# Side-chain preferences of a minibinder against ribosome-binding factor A

A leucine at the start of a β-strand is the landmark of this site on bacterial ribosome-binding factor A. Around it, the target presents a sheet, flanking helices and loops that mix hydrophobic and charged side chains. The starting design is a 65-residue minibinder with two helices joined by a loop.

Target sequence: MKYRKERLSNLIAEELSKLIVRELEFDGALVTITDVGISHDADFADVKFSVIPSTKAKEVSKIFDQNAGHLQRLLIRKLSMRSIPYIRFEYDPGLEKAQKVEKILLEEGVTEEPKEE

Starting design: MSEEELEEKRRELRRRRRMFRNEFNSVIKQIKRNPGSFSREVIREAIRIFVRRHLELLEAAEELQ

Co-folded model of the target and the binder:
């Protein structure tokens, strides 16, 4: 049972990744599907996405919310299934968090150098 | 490490590699579709992220064989 949900989530992730490129425009942002998890009762598929730059995350979330029903219908048709779990989109802040740590480390080095003049 | 634990880690690594492939292909398609739409900074950031993720997957694979 555990692996049946995993196979469905992999299929959703792959096909949804293709659909969002074909169907949506993100206005200069690069958007990817980073994870898909199926809820315990299989009512929902929680789709995590990343946004580059992260400052456009709210705008992209709005686009996904406005298009969720459309994407749901296209995905059902593409997978040739009677139904799939309801698709819910959630912003994945992991890229933003990793960038913040990297920026702090770089600034620490730069700060030392300017002081030397 | 138990054999079950090792196999579980290998399956998770395969899943992570699949997700990375999906993400990378998606980014390439987005850039190809609209090549002038992305700033140099966005492209540099994407490259940095994907190189880091690729290296992390290589390290994980080496650990598990």
């Amino acid at each position: 049972m555990k692996y049946r949900k995993e196979r469905l989530s992999n299929l959703i992730a792959e096909e949804l990744s293709k659909l969002i490129v074909r169907e949506l425009e993100f206005d200069g942002a690069l958007v990817t599907i980073t994870d898909v998890g199926i809820s315990h009762d299989a009512d929902f598929a929680d789709v995590k996405f990343s946004v580059i730059p992260s400052t456009k995350a709210k705008e992209v979330s709005k686009i996904f919310d406005q298009n969720a029903g459309h994407l749901q219908r296209l995905l059902i048709r593409k997978l040739s299934m009677r139904s799939i779990p309801y698709i819910r989109f959630e912003y994945d802040p992991g890229l933003e968090k990793a960038q913040k740590v990297e920026k702090i480390l770089l600034e620490e080095g730069v700060t030392e150098e300017p002081k030397e003049e | 490490m138990s054999e079950e634990e090792l196999e579980e880690k290998r399956r998770e690594l395969r899943r992570r590699r699949r997700m990375f492939r999906n993400e990378f292909n998606s980014v390439i398609k987005q850039i190809k579709r609209n090549p002038g739409s992305f700033s140099r900074e966005v492209i540099r950031e994407a490259i940095r992220i994907f190189v880091r993720r690729h290296l992390e997957l290589l390290e994980a694979a080496e650990e598990l064989q």

All structures and outcomes here are computed, with binding judged by a score of the modelled interface rather than by experiment. Each round applies its changes to the baseline, the best design so far, and changes always refer to binder residues.

## 1. S37G/E45Q

The first round, S37G/E45Q, is predicted to leave binding about the same. In the binder's loop, glycine only grazes target G28, as serine does. On the second helix, Q45 keeps the glutamate's packing against target I52 and Q99 and its hydrogen bond to Q99, which suggests that this contact needs no charge. The starting design remains the baseline.

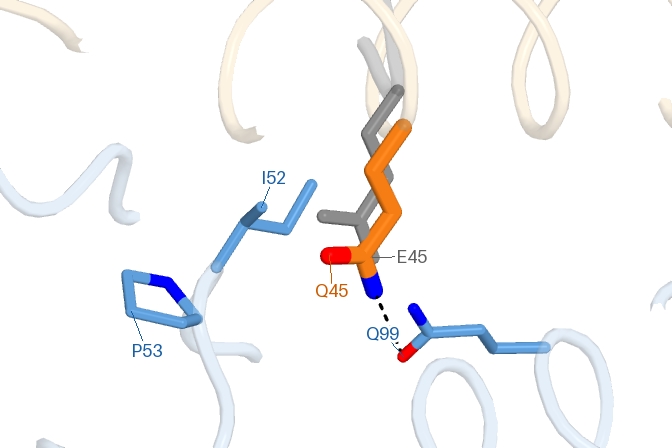
E45Q beside target I52, P53 and Q99, with the old side chain in gray, the new one in orange and target residues in blue. Throughout, dashed lines are the polar contacts of just the one model drawn; the description keeps to bonds found in a majority of the models.

## 2. R18M/S26M/V42D

R18M/S26M/V42D is predicted to strengthen binding and becomes the baseline. On the first helix, the small S26 scarcely reaches the target, whereas M26 lies against target S17, I20 and V21 on a helix and T32 and I33 on a strand. M18 retains the contact with target N10, while D42 stays on target I52 and P53 but leaves L30. Binder R15 also gains hydrogen bonds to target N10 and the V36 backbone.

Filling the groove between helix and strand with a flexible hydrophobic chain is a plausible source of the gain, although none of the changes is tested alone.

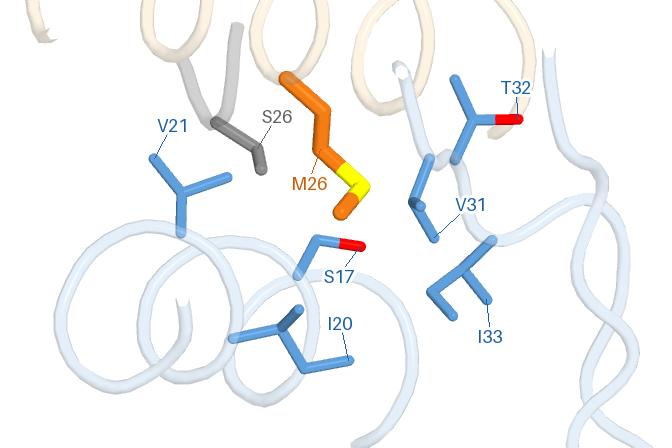
S26M among target S17, I20, V21, V31, T32 and I33.

## 3. R11W/M26N

R11W/M26N is far inferior by the score and is discarded. W11, early in the first helix, still rests on target Y3 and E6, but a hydrogen bond replaces the salt bridge to E6. N26 gives up the methionine's packing for a hydrogen bond to the backbone of target S17. A short polar amide probably compensates poorly for the lost hydrophobic contact, though the missing salt bridge may also count.

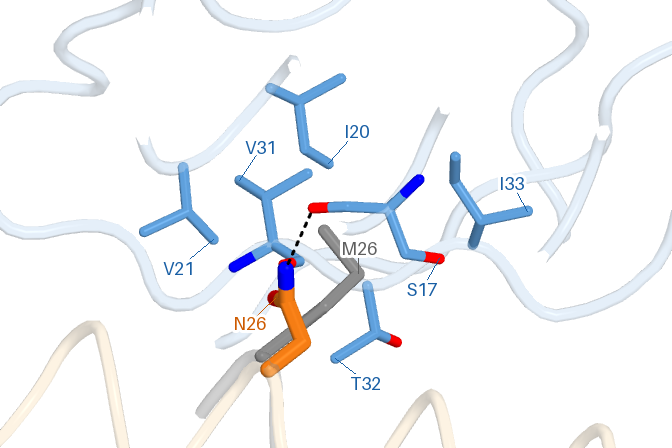
M26N with target S17, I20, V21 and V31 to I33.

## 4. I47L/V51M

With I47L/V51M, predicted binding hardly moves, and the baseline stands. Neither second-helix position makes a persistent contact with the target before or after the change, so exchanging one hydrophobic residue for another appears to matter little here.

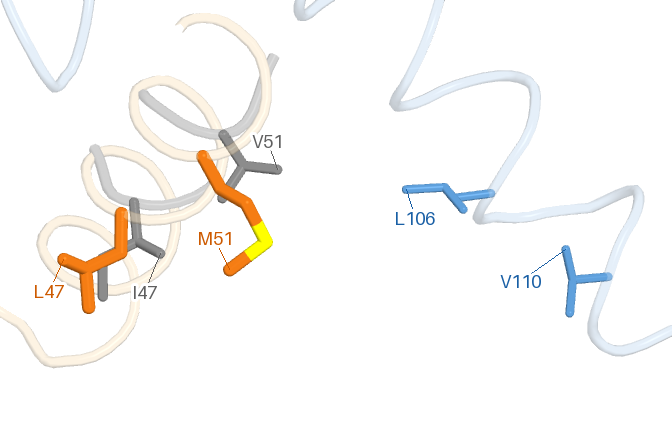
V51M and I47L, shown with target L106 and V110.

## 5. M26A/Q30M/I47V

M26A/Q30M/I47V is predicted to weaken binding greatly and is not kept. A26 only brushes target V21. M30 lies against target F26 and L30, but cannot reproduce the glutamine's hydrogen bond to the target V31 backbone. Position 47 stays out of contact. The binder shifts, and its M19 loses target I33 and T34. Emptying the groove while removing a nearby hydrogen bond may leave the first helix poorly located.

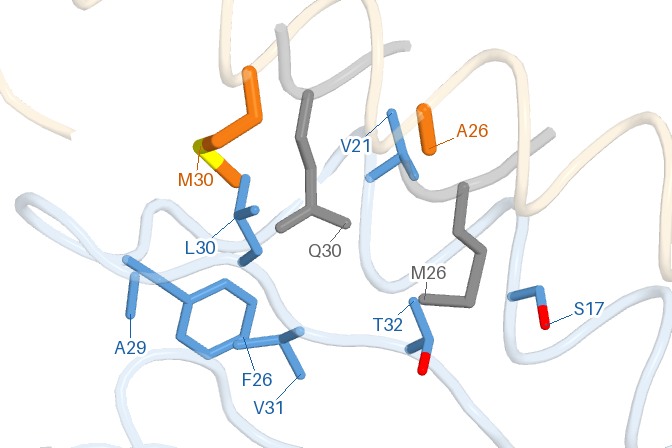
Q30M and M26A near target S17, V21, F26, L30 and V31.

## 6. R11K/R33K/A46H

The model predicts that R11K/R33K/A46H impairs binding, so the baseline holds. K11 loses the salt bridge to target E6 and most contact with Y3, and neighbouring binder R15 loses its hydrogen bonds to target N10 and V36. K33 preserves the hydrogen bonds to the backbone of target V21 and R22 and adds a salt bridge to E25, while H46 reaches target I52. The losses around position 11 seem to outweigh these gains, suggesting that positive charge alone does not replace arginine there.

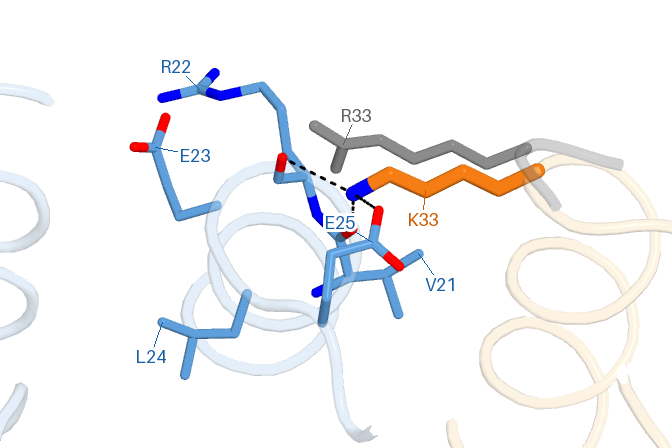
R33K alongside the target segment from V21 to E25.

## 7. R21H/Q30F/F38L

R21H/Q30F/F38L is predicted to impair binding severely and is dropped. Position 21 has no stable contact in either form. F30 covers target G28, A29 and L30 but forfeits the hydrogen bond to the V31 backbone. In the binder's loop, L38 keeps target L30 while losing G28 and A29. As in round 5, a hydrophobic residue at position 30 accompanies a large decline, which hints that the hydrogen bond matters, although losing the F38 ring could contribute.

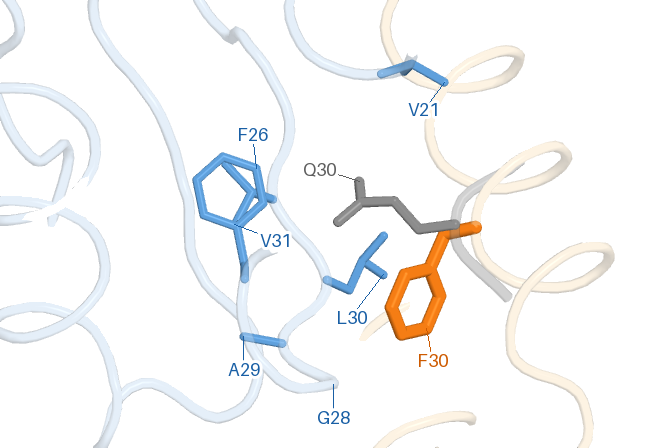
Q30F next to target F26, G28, A29, L30 and V31.

## 8. M18S/E45L

By the score, M18S/E45L is level with the baseline, which is retained. S18 no longer reaches target N10, and L45 rests on target Q99 and E102 instead of I52. Binder R48 gains a salt bridge to target E102. Either the lost contacts are minor or the new ones offset them.

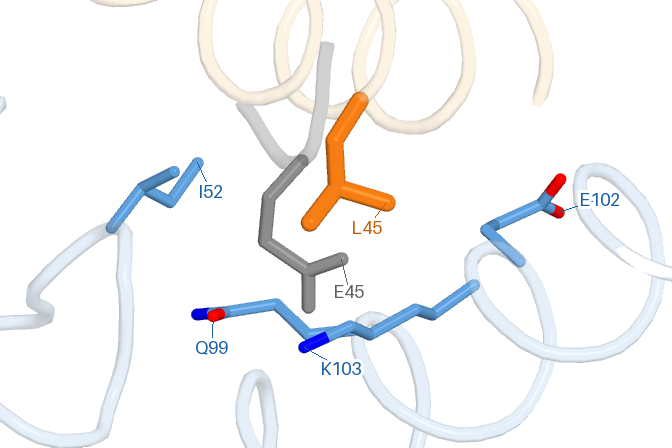
E45L with target I52, Q99, E102 and K103.

## 9. E8S/F20Y/V27K

For E8S/F20Y/V27K, the prediction is much weaker binding, and the changes are set aside. S8 loses the hydrogen bond to target Y3, and position 20 remains off the interface. Where V27 lightly touches target L30 and T32, K27 presses on T32. The binder moves, and its E23 loses target I33 and T34. A long, charged side chain may fit badly against this strand, but its effect cannot be separated from the others.

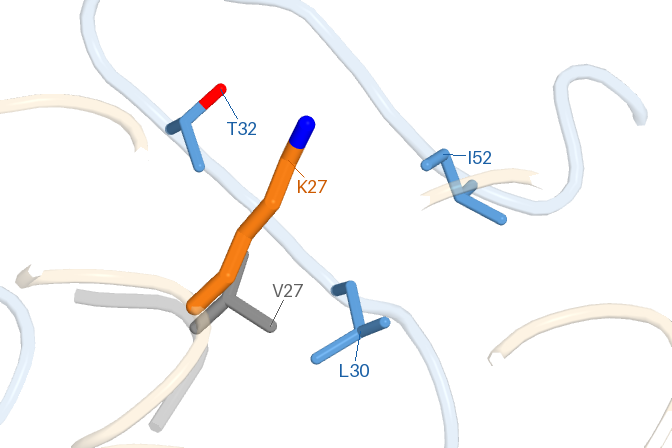
V27K facing target L30, T32 and I52.

## 10. M26A/R52Q/H54G

M26A/R52Q/H54G is inferior by the score and is not adopted. Alanine again leaves the groove largely unfilled. Q52 exchanges the salt bridge to target E102 for contact with V101. Position 54 makes no lasting contact, though glycine generally destabilizes helices. The result fits a need for methionine at position 26, with the other changes as possible contributors.

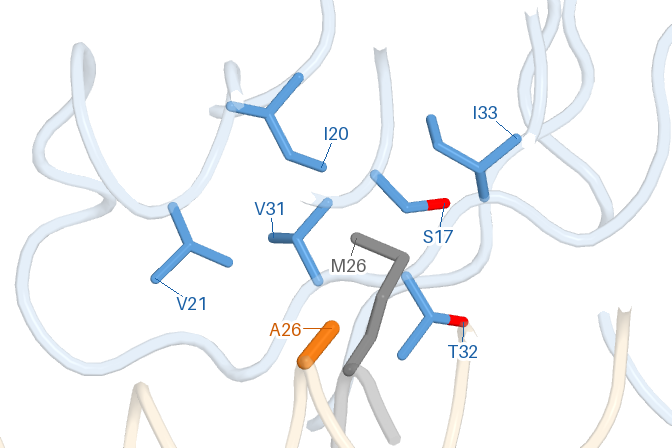
M26A amid target S17, I20, V21, V31, T32 and I33.

## 11. E23K/S37N/H54Y

E23K/S37N/H54Y has no appreciable effect on predicted binding, leaving the baseline in place. K23 loses the hydrogen bond to target T32 but still lies along T32, I33 and T34. N37 merely skims target G28, and Y54 stays clear of the target. Tolerance of a charge reversal suggests that binder position 23 contributes mainly through packing.

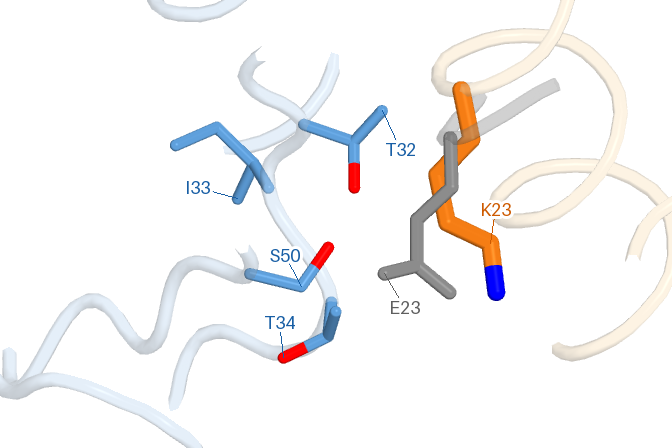
E23K beside target T32, I33, T34 and S50.

## 12. M26I/R52Q

M26I/R52Q is predicted to weaken binding and is not carried forward. I26 retains target S17 and V21 but misses I20, T32 and I33, while Q52 loses the salt bridge to target E102. Binder M19 and E23 also lose contact with target I33. Isoleucine is hydrophobic but shorter than methionine and β-branched, so reach and shape may matter in the groove. As in round 10, R52Q could account for some or all of the decline.

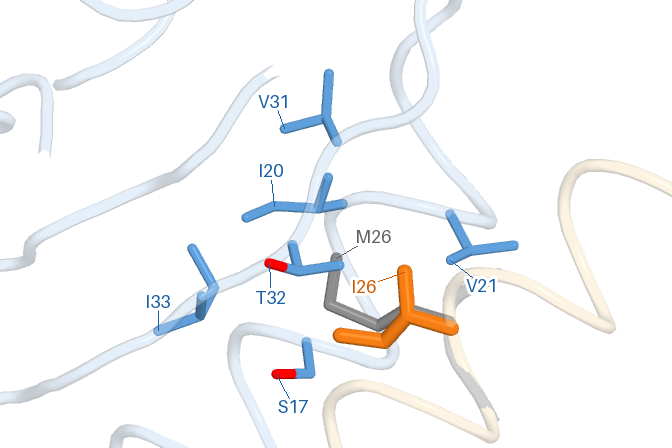
M26I with target S17, I20, V21, T32 and I33.

## 13. M19L/I49H

M19L/I49H is predicted to improve binding, and both changes enter the baseline. L19 keeps target D35 but relinquishes A13, I33 and T34. On the second helix, H49 keeps target L95 and leaves I52. Elsewhere, binder V27 gains packing against target L30, while binder E23 loses target I33. Both new side chains touch less of the target, so the contacts do not readily explain the gain.

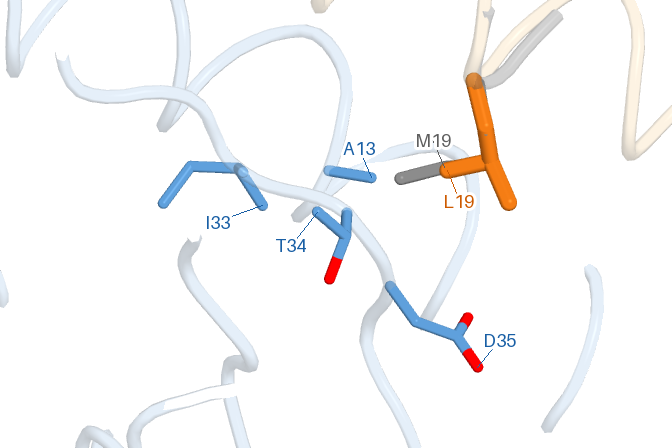
M19L near target A13, I33, T34 and D35.

## 14. E45Q/R53Q

E45Q/R53Q scores about the same as the new baseline and is not retained. Q45 preserves the contact with target I52 and the hydrogen bond to Q99, as expected of an amide close to glutamate in shape. Neither arginine nor glutamine at position 53 engages the target consistently.

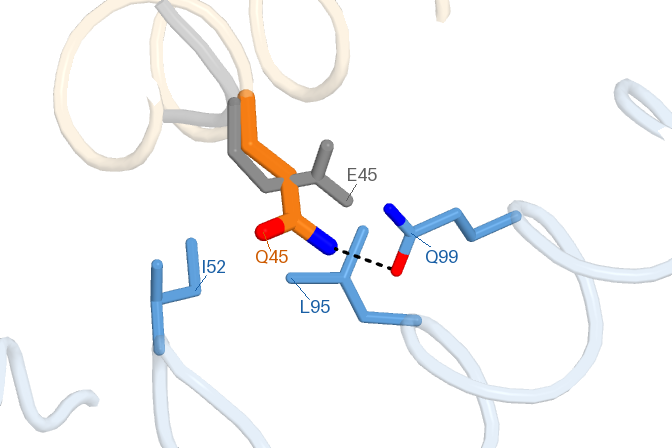
E45Q among target I52, L95 and Q99.

## 15. E23Q/E45Q

Predicted binding is essentially unaltered by E23Q/E45Q, and the baseline stays. Q23 loses the hydrogen bond to target T32 but packs across T32, I33 and T34, while Q45 reproduces the glutamate's contacts. Together with round 11, this suggests that both the charge and the hydrogen bond at position 23 are dispensable.

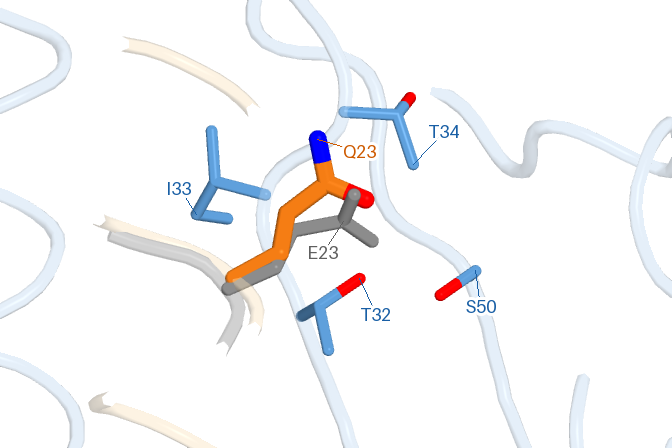
E23Q with target T32, I33, T34 and S50.

## 16. E45Q/F50Y

E45Q/F50Y is neither superior nor inferior by the score, so neither change is kept. Q45 again maintains its contacts with target I52 and Q99. The added hydroxyl brings Y50 just within reach of target T32 and S50, apparently too marginal a contact to matter.

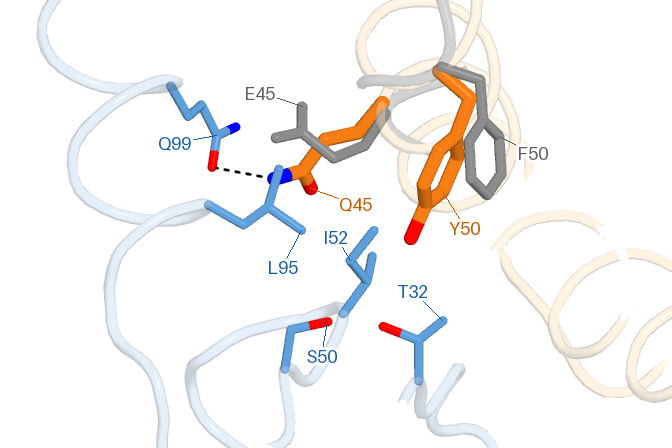
E45Q and F50Y, shown with target T32, S50, I52, L95 and Q99.

## 17. I28T/K29E

I28T/K29E leaves modelled binding much as it is, and the baseline is unchanged. Position 28 lies outside the interface, and E29 rests on target V21 as the lysine does. Binder R33 loses its salt bridge to target E25 and its hydrogen bond to the L24 backbone while gaining packing on V21, so its exact arrangement seems adaptable.

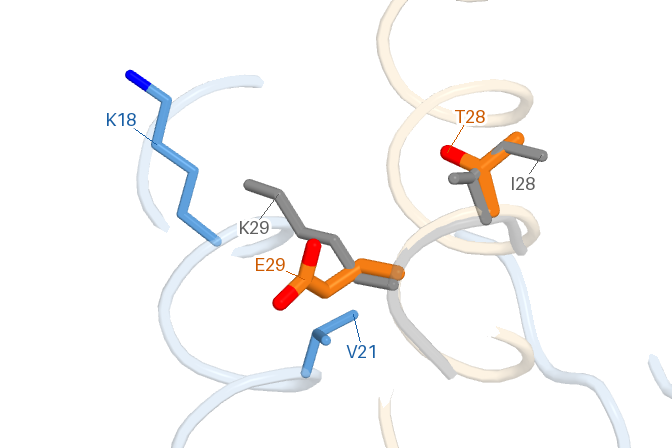
K29E and I28T with target K18 and V21.

## 18. R15T/M18I/N22Q

R15T/M18I/N22Q is predicted to impair binding and is rejected. T15 still hydrogen-bonds to target N10, but loses the arginine's packing on E6, salt bridge to D35 and hydrogen bond to the V36 backbone. Binder E8 also loses its hydrogen bond to target Y3. I18 and Q22 both gain packing on target E14, which probably cannot make up for an arginine that spans the target's helix and strand.

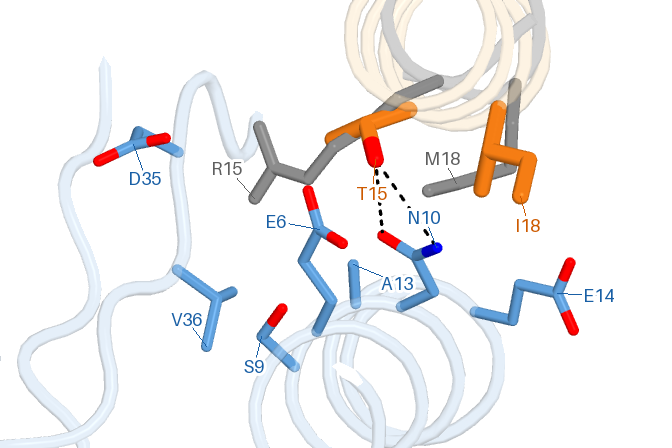
R15T and M18I near target E6, N10, E14, D35 and V36.

## The final design and what the target favors

The best design is that of round 13, which carries R18M/M19L/S26M/V42D/I49H. It is predicted to bind more strongly than the starting design, and its interface is modelled with confidence.

Final design: MSEEELEEKRRELRRRRMLFRNEFNMVIKQIKRNPGSFSREDIREAIRHFVRRHLELLEAAEELQ

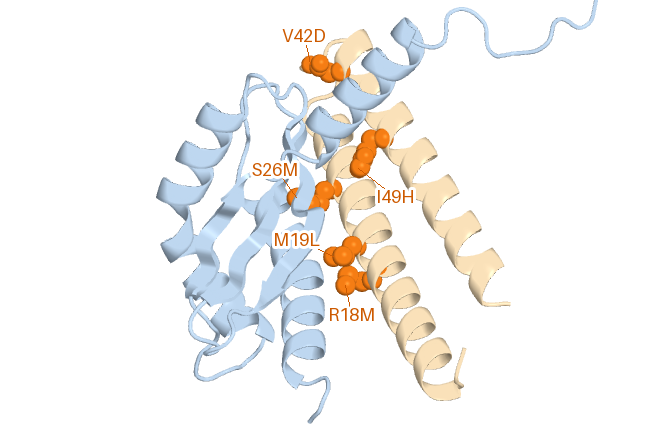
The final complex, with the target in pale blue, the binder in pale orange and side chains that differ from the start as orange spheres.

Because every round combines changes, preferences at single positions are inferences. The predictions favor a binder whose first helix carries most of the interface. The most consistent preference is for a long, flexible hydrophobic residue, methionine, at position 26, between target S17, I20 and V21 and the strand at T32 and I33. Glutamine is favored at position 30 for its hydrogen bond to the target V31 backbone. Arginines suit position 11, against target Y3 and E6, and position 15, against target N10, D35 and V36. Binder E8 near target Y3, and binder V27 and F38 around target L30, also appear worth preserving.

L19 and H49 are favored as a pair, for reasons that remain unclear. Positions 18, 23, 29, 37 and 45 tolerate other side chains, including charge reversal at 23 and 29. The predictions argue against short, polar or β-branched residues at 26, hydrophobic replacements at 30, lysine at 27, and giving up the arginines at 11, 15 and possibly 52.